Client: The target is a probable nicotinate-nucleotide adenylyltransferase from Pseudomonadota: MTGSFDLPWSDPRLRIPHAEPGNRIGLFGGSFNPPHSGHRLVAEVALKRLGLNQVWWMVTPGNPLKDHANLAPLSERLDEVARYADHPAMRVTALEARFASSYSARTIDRLIRLRPRLTFVWIMGADNLAGFHRWQDWRGIMQRLPVAIVDRPGATLSPLSAPAAHSFAAARVDEACAASLASRAPPAWTFLHTPLDSTSSTALRDRPGRENPRRSATMP

The starting nanobody is: QVQLQESGGGSVQAGGSLTLSCAASGYTFKDYSNGWFRQAPGKENEGVAAIGGEDGIATYADSVKGRFTISRDNAKDTVYLRMNSLKPEDTAIYYCASLSLYPDEDDDDIYWGQGTQVTVSS

Folding the sequences together gives this model.
């Protein structure tokens, strides 16, 4: 809690999750507002295809300058994520709230310094890749750890045309080599194709709580 | 090692003011967030005010907004809680706390003071 009371300071979800030395950890950051089965698909695909020991669902506290009007309280989002992250290799954490970090690259720097015996991979859904170049210090993320992008229902093929994909084209790892991604020196990234059959066809298309994604799609 | 020592508690009439101080040692302010918590008789510990170690941003519990101010003096390694317009329901033991932004692998990352009593008479 970076000077706020979104969670009690004693809440164990503010701690860095436990992992054994040598573990390969996927960092799956998002607002999860609300979480859904598409997020679970991204986490599961990454866990299996990259050979990870754990995936950490990193629930962001939000950006007060950009997100606060439509963002459910952090504790509620953490509780909801826990229902989707009920796998033994999945952890739910709000450690970004602890680090007083307004952007992911700073959180990643701290994790690498604090847990030098862990190996980290950044995980995102393909829908986030198109706007990834607008994230603060996004190039720094690419330089600090390997990145896995997971395709999912509703994503378009345009994610591979994204500015971030073009800027780091030489660092792309063939999907057939995805199991080696975590051990590669950054920059390194891969795009994981999935069967695009619906994981929750009607419910995903009719998500409550978003009136019109196109009207609210301005990225910070 | 981080050590926290509160002072400035006492008794005051409703509407009065007090300033609590928390002297800290063994850490660099930018590496910690600092806060004040309180525990009234028969109640759970609750957050009152906090100030971020790196960004210096203060936040407050709704019950104290506009009445309480948290601040830091980096030269003295001291955190303050200025309490104005005190009410009987502010009566509690007040604890200073620090939250490490860079926790050691095996340690608790929250450090607590011993507490100071604030009593507000109607």
């Amino acid at each position: 809690m970076t000077g706020s009371f979104d969670l009690p300071w004693s809440d164990p979800r503010l701690r860095i999750p436990h992992a054994e030395p040598g573990n390969r950890i996927g960092l799956f950051g998002g607002s999860f507002n609300p979480p859904h089965s598409g997020h679970r698909l991204v986490a599961e695909v990454a866990l299996k295809r990259l050979g990870l020991n754990q995936v950490w669902w990193m629930v962001t506290p939000g950006n007060p300058l950009k997100d606060h009007a439509n963002l459910a309280p952090l504790s509620e989002r953490l509780d909801e994520v826990a229902r989707y992250a009920d796998h033994p290799a999945m952890r739910v954490t709000a450690l970004e709230a602890r680090f007083a970090s307004s952007y992911s690259a700073r959180t990643i720097d701290r994790l690498i310094r604090l847990r030098p015996r862990l190996t980290f991979v950044w995980i995102m859904g393909a829908d986030n890749l198109a706007g990834f170049h607008r994230w603060q210090d996004w190039r720094g993320i690419m330089q600090r750890l390997p990145v896995a992008i997971v395709d999912r229902p509703g994503a378009t093929l345009s994610p591979l045309s994204a500015p971030a994909a073009h800027s780091f084209a030489a660092a792309r790892v063939d999907e057939a080599c995805a199991a080696s991604l975590a051990s590669r020196a950054p920059p390194a990234w891969t795009f994981l194709h999935t069967p695009l059959d619906s994981t929750s066809s009607t419910a995903l298309r009719d998500r409550p709580g978003r009136e019109n994604p196109r009207r609210s799609a301005t990225m910070p | 090692q981080v050590q926290l020592q509160e002072s400035g508690g006492g008794s005051v009439q409703a509407g009065g003011s007090l300033t609590l101080s928390c002297a800290a040692s063994g850490y660099t302010f930018k590496d910690y967030s600092n806060g004040w918590f309180r525990q009234a008789p028969g109640k759970e510990n609750e957050g009152v005010a906090a100030i971020g170690g790196e960004d210096g941003i203060a936040t407050y519990a709704d019950s104290v907004k506009g009445r309480f101010t948290i601040s830091r003096d980096n030269a003295k390694d001291t955190v303050y809680l200025r309490m104005n317009s005190l009410k009987p329901e502010d009566t509690a033991i007040y604890y200073c706390a620090s939250l490490s932004l860079y926790p050691d692998e095996d340690d608790d990352d929250i450090y607590w003071g011993q507490g100071t009593q604030v009593t507000v008479s109607s």

Where do they meet?

Consultant: Binder F37, A50, A97, L99 and I110 gather around target W9. CDR2's E54 pairs with target R106 and R110, while CDR3 lies along target R15, R98, L114 and R115. Numbering runs sequentially along each chain. All structures and binding effects here are computed, not observed.

Client: Taking the start as the reference, what about E54D in CDR2 with L99K and I110V in CDR3?

Consultant: Predicted affinity is lower. The mutations shorten an acid and alter two hydrophobic contacts with target W9, but no reliable pose emerges to show which matters.

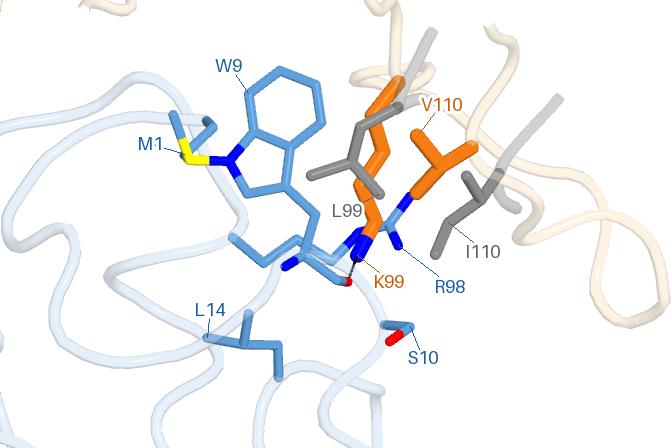
L99K and I110V near target W9, S10 and R98, with old side chains gray, new ones orange and target residues blue. In every panel, a dashed line is a polar contact in that particular model; the text follows the consensus of the predictions, so the two can differ.

Client: And S33P in CDR1, G52N in CDR2 and D104L in CDR3?

Consultant: A predicted loss, with an uncertain pose. None of these positions has much target contact in the reference, so proline or the removal of glycine may be disturbing loop shape.

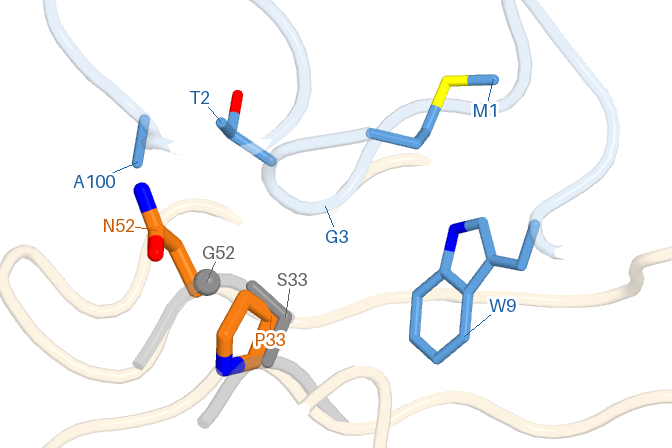
S33P and G52N overlaid on the reference pose, near target M1, W9 and A100.

Client: L99K with P103G, both in CDR3?

Consultant: The pair is computed to be unfavorable. Both original residues rest against target R98. Lysine brings like charge and glycine removes a ring, though the new contacts are unresolved.

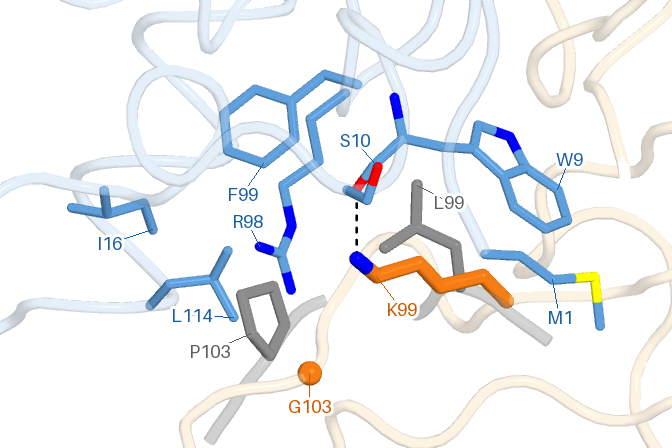
L99K and P103G beside target W9, I16 and R98.

Client: What of N34S in CDR1, with L99A and E105P?

Consultant: A large predicted loss, without a dependable pose. Alanine plausibly gives up leucine's packing on target W9 and R98, and proline replaces the CDR3 glutamate lying against target R115.

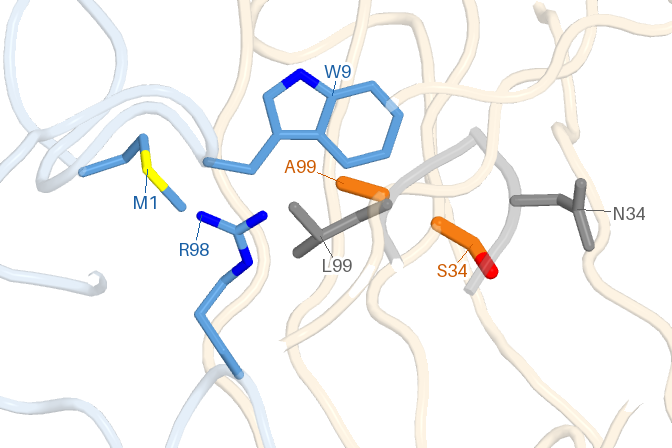
L99A and N34S near target W9 and R98.

Client: N34W, P103R and E105Y?

Consultant: Predicted affinity is much lower. The binder cannot be placed reliably, but all three side chains grow, and an arginine replacing the proline beside target R98 could be repelled.

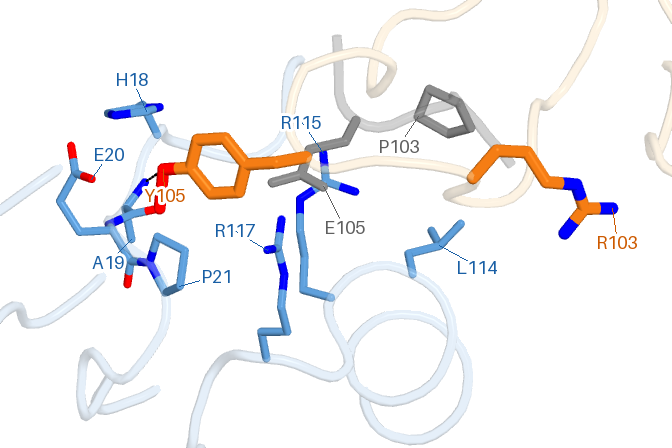
E105Y and P103R near target H18, L114 and R115.

Client: E54Q and D55N in CDR2, plus I110Y?

Consultant: These are computed to be unfavorable, and the pose is unclear. Glutamine cannot keep E54's salt bridges to target R106 and R110, while tyrosine may crowd target W9 and S10.

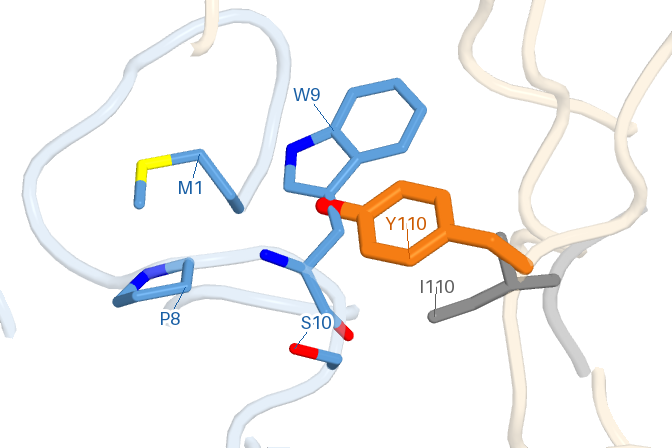
I110Y overlaid on the reference pose, beside target W9 and S10.

Client: S100D and D108G in CDR3?

Consultant: A predicted loss, again with no trustworthy pose. Binder S100 hydrogen-bonds to target R98 through its backbone, and D108 has no steady contact, so the contacts offer little explanation.

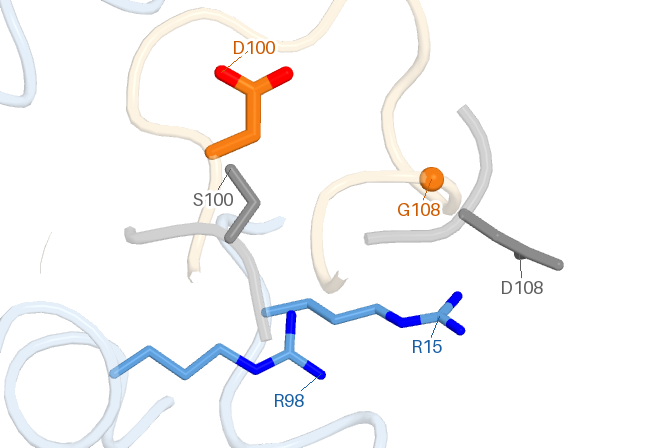
S100D and D108G near target R15 and R98.

Client: S33V in CDR1, with E54D and I57S in CDR2?

Consultant: Predicted affinity is higher, and this candidate becomes the reference. Valine packs on target W9, which serine only grazed, although binder A50 loses that contact. Aspartate keeps both salt bridges and adds a hydrogen bond to target S101. Position 57 makes no steady contact either way. Valine and aspartate may both contribute.

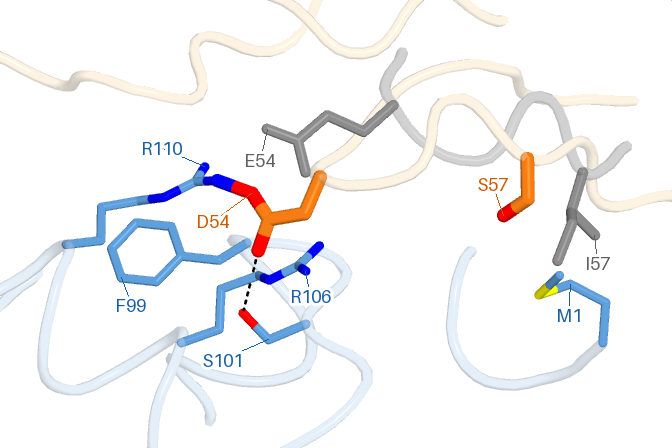
E54D and I57S near target S101, R106 and R110.

Client: Next, N34T with P103G?

Consultant: A large predicted gain, so both carry forward. Threonine, like asparagine, hardly meets target W9, and glycine gives up proline's packing on target I16 and R98. The new contacts lie in CDR1: D31 pairs with target R110, Y32 packs on target F99, and V33 bonds backbone to backbone with target R98. CDR3 loses contacts with target L114 and R115. The loops may be resettling, but neither mutation is isolated.

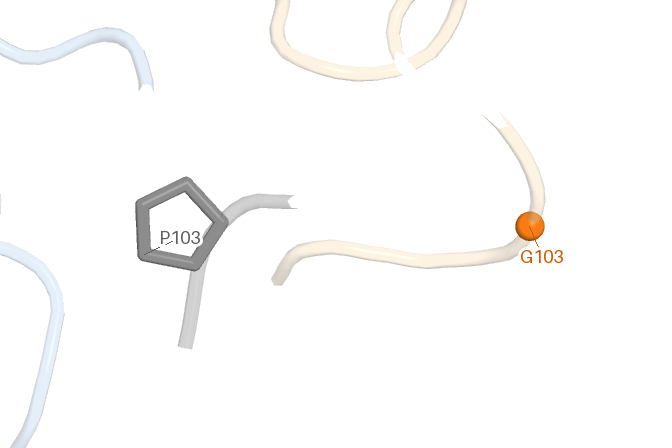
P103G with the old binder overlaid on the new pose, and no target residue close enough to draw.

Client: A50W in CDR2, with S100R and D109N?

Consultant: This is computed to be strongly unfavorable, with no clear pose. Tryptophan may not fit where alanine meets target F5 and W9. Arginine adds positive charge near target R98, and asparagine forfeits the salt bridge to target R15.

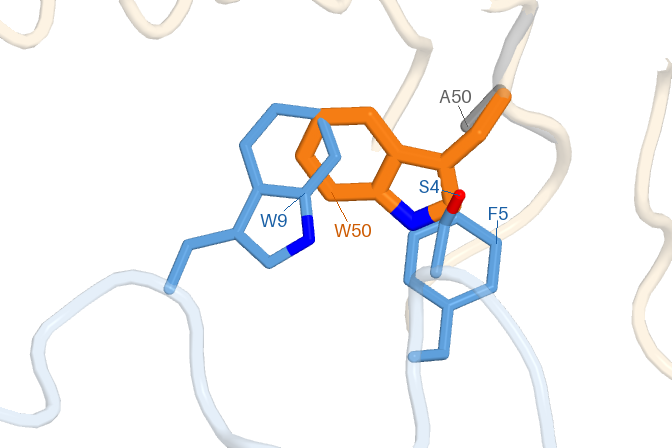
A50W overlaid on the reference pose, against target F5 and W9.

Client: A58T in CDR2 with L99K?

Consultant: Predicted affinity is much lower. Threonine only brushes target A100. Lysine retains leucine's packing and bonds to target W9's backbone, but sits near the like charge of target R98. The pose shifts, and binder D54 and D55 gain salt bridges while the three recent CDR1 contacts disappear.

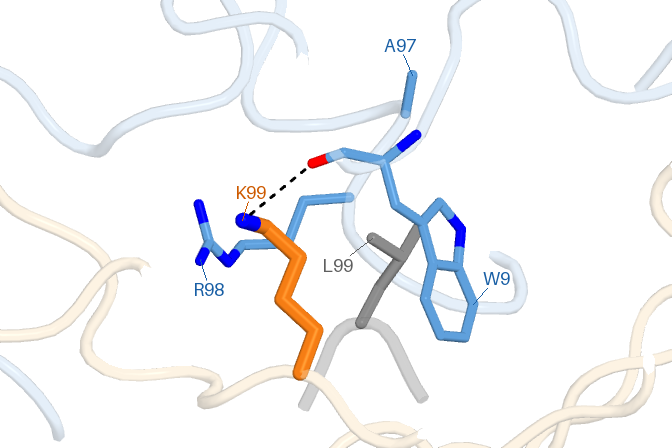
L99K beside target W9, A97 and R98.

Client: Y32H in CDR1 and S98Y in CDR3?

Consultant: A large predicted loss. Histidine loses tyrosine's packing on target F99, while the new tyrosine hardly reaches target W9. The binder moves, and the backbone bonds from V33 and L99 to target R98 go, which may add to the cost.

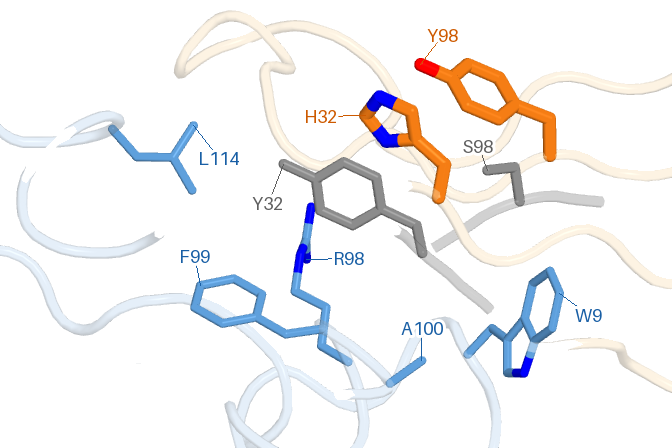
Y32H and S98Y near target W9, R98 and F99.

Client: G52S together with A58T and L99K?

Consultant: Predicted affinity is higher, making this the reference. Only G52S separates it from the earlier A58T and L99K candidate, so serine makes the difference in this setting. It hydrogen-bonds to the backbone of target A100, which glycine only skimmed, perhaps anchoring CDR2. The pose again shifts, trading the CDR1 contacts for salt bridges from D54 to target R113 and D55 to target R106. Lysine still packs on target W9 and R98.

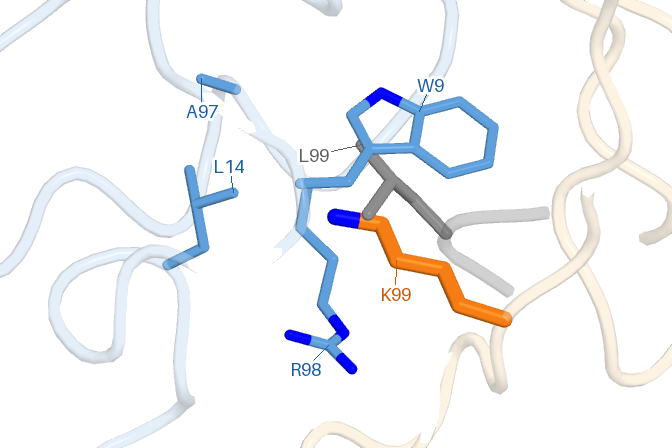
L99K among target W9, L14 and R98.

Client: I51R and S52W in CDR2, with K99Y?

Consultant: The set is computed to be strongly unfavorable, and its pose is undetermined. All three add bulk, and tryptophan removes the hydroxyl that presumably supplies the bond to target A100.

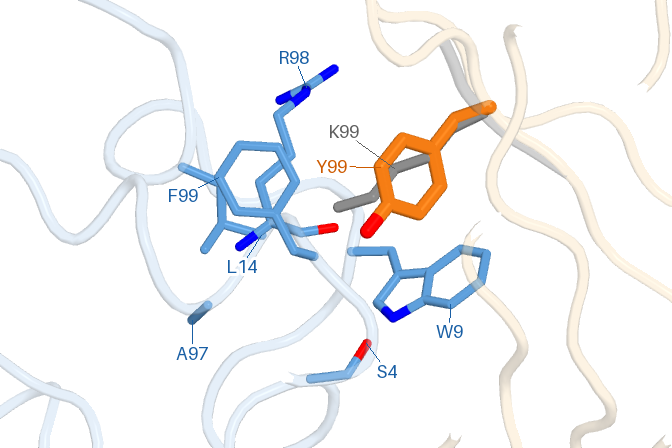
K99Y overlaid on the reference pose, near target W9, R98 and F99.

Client: T59N in CDR2 with K99L?

Consultant: A predicted loss. Leucine keeps the packing on target W9 and R98 without the like charge. Asparagine touches target M1 and A100 and bonds to target T2's backbone, but loses threonine's packing on target F5. That may be the cost, though the mutations are not separated.

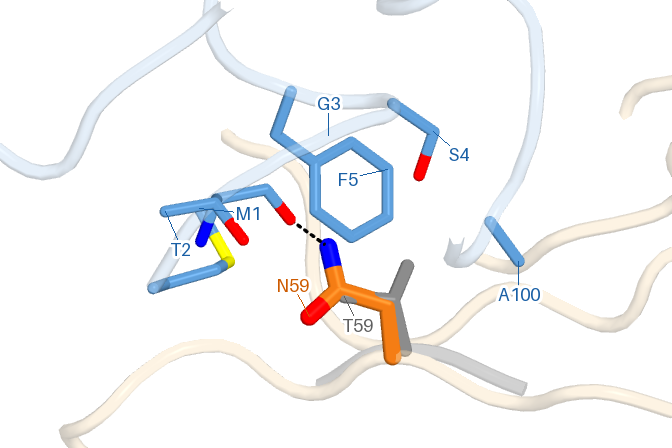
T59N near target M1, T2, F5 and A100.

Client: S57L in CDR2, with S98F and G103V in CDR3?

Consultant: Predicted affinity is much lower, with no convincing pose. Two serines at the edge of contact become bulky. Binder G103 now bonds backbone to backbone with target I16, an arrangement valine may hinder.

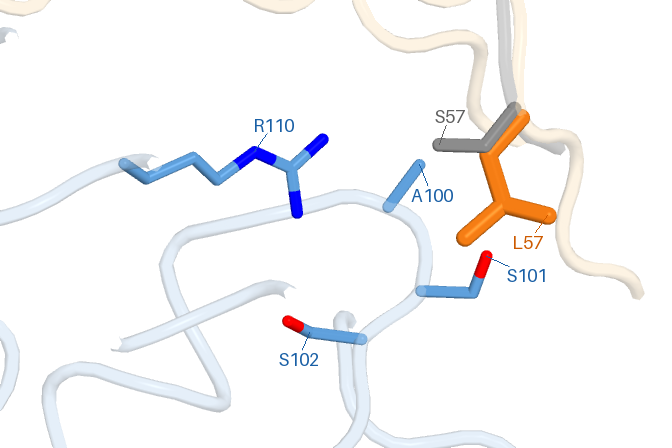
S57L overlaid on the reference pose, near target A100, S101 and R110.

Client: Which design comes out best?

Consultant: The one carrying S33V, N34T, G52S, E54D, I57S, A58T, L99K and P103G. Its modelled interface is confident, and its predicted affinity is far higher than the start's: QVQLQESGGGSVQAGGSLTLSCAASGYTFKDYVTGWFRQAPGKENEGVAAISGDDGSTTYADSVKGRFTISRDNAKDTVYLRMNSLKPEDTAIYYCASKSLYGDEDDDDIYWGQGTQVTVSS

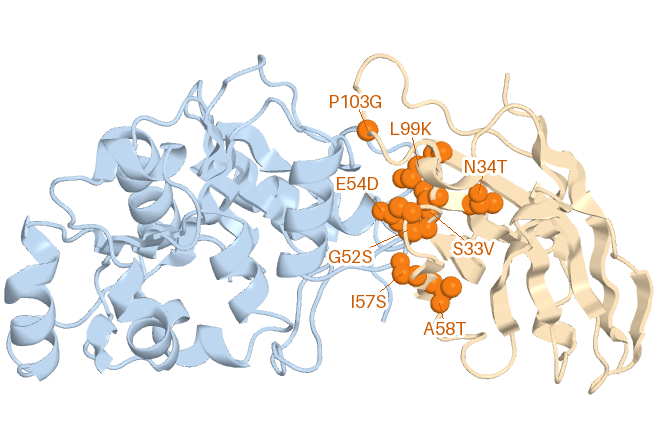
The final complex, with the target pale blue, the binder pale orange and side chains that differ from the start as orange spheres.

Client: So what does this target want from a binder?

Consultant: The predictions favor hydrophobic packing around target F5 and W9, from binder V33, F37, A50, A97 and I110, with T59 also against F5. They favor acids facing the arginines: binder D54 and D55 at target R106 and R110, with D54 also reaching R113, D104 at target R115, and D108 at target R15 and R98. A small hydrogen-bonding serine suits binder position 52, while binder S100, Y102 and G103 hold CDR3 through backbone bonds.

Binder position 99 appears to need a long chain against target W9 and R98, but lysine comes out ahead only alongside S52. Candidates that neutralize the contacting acids, add arginine to CDR3, or put bulk at binder positions 34, 50, 52 or 98 all show predicted losses. Those mutations come in groups, so each is a caution rather than a rule.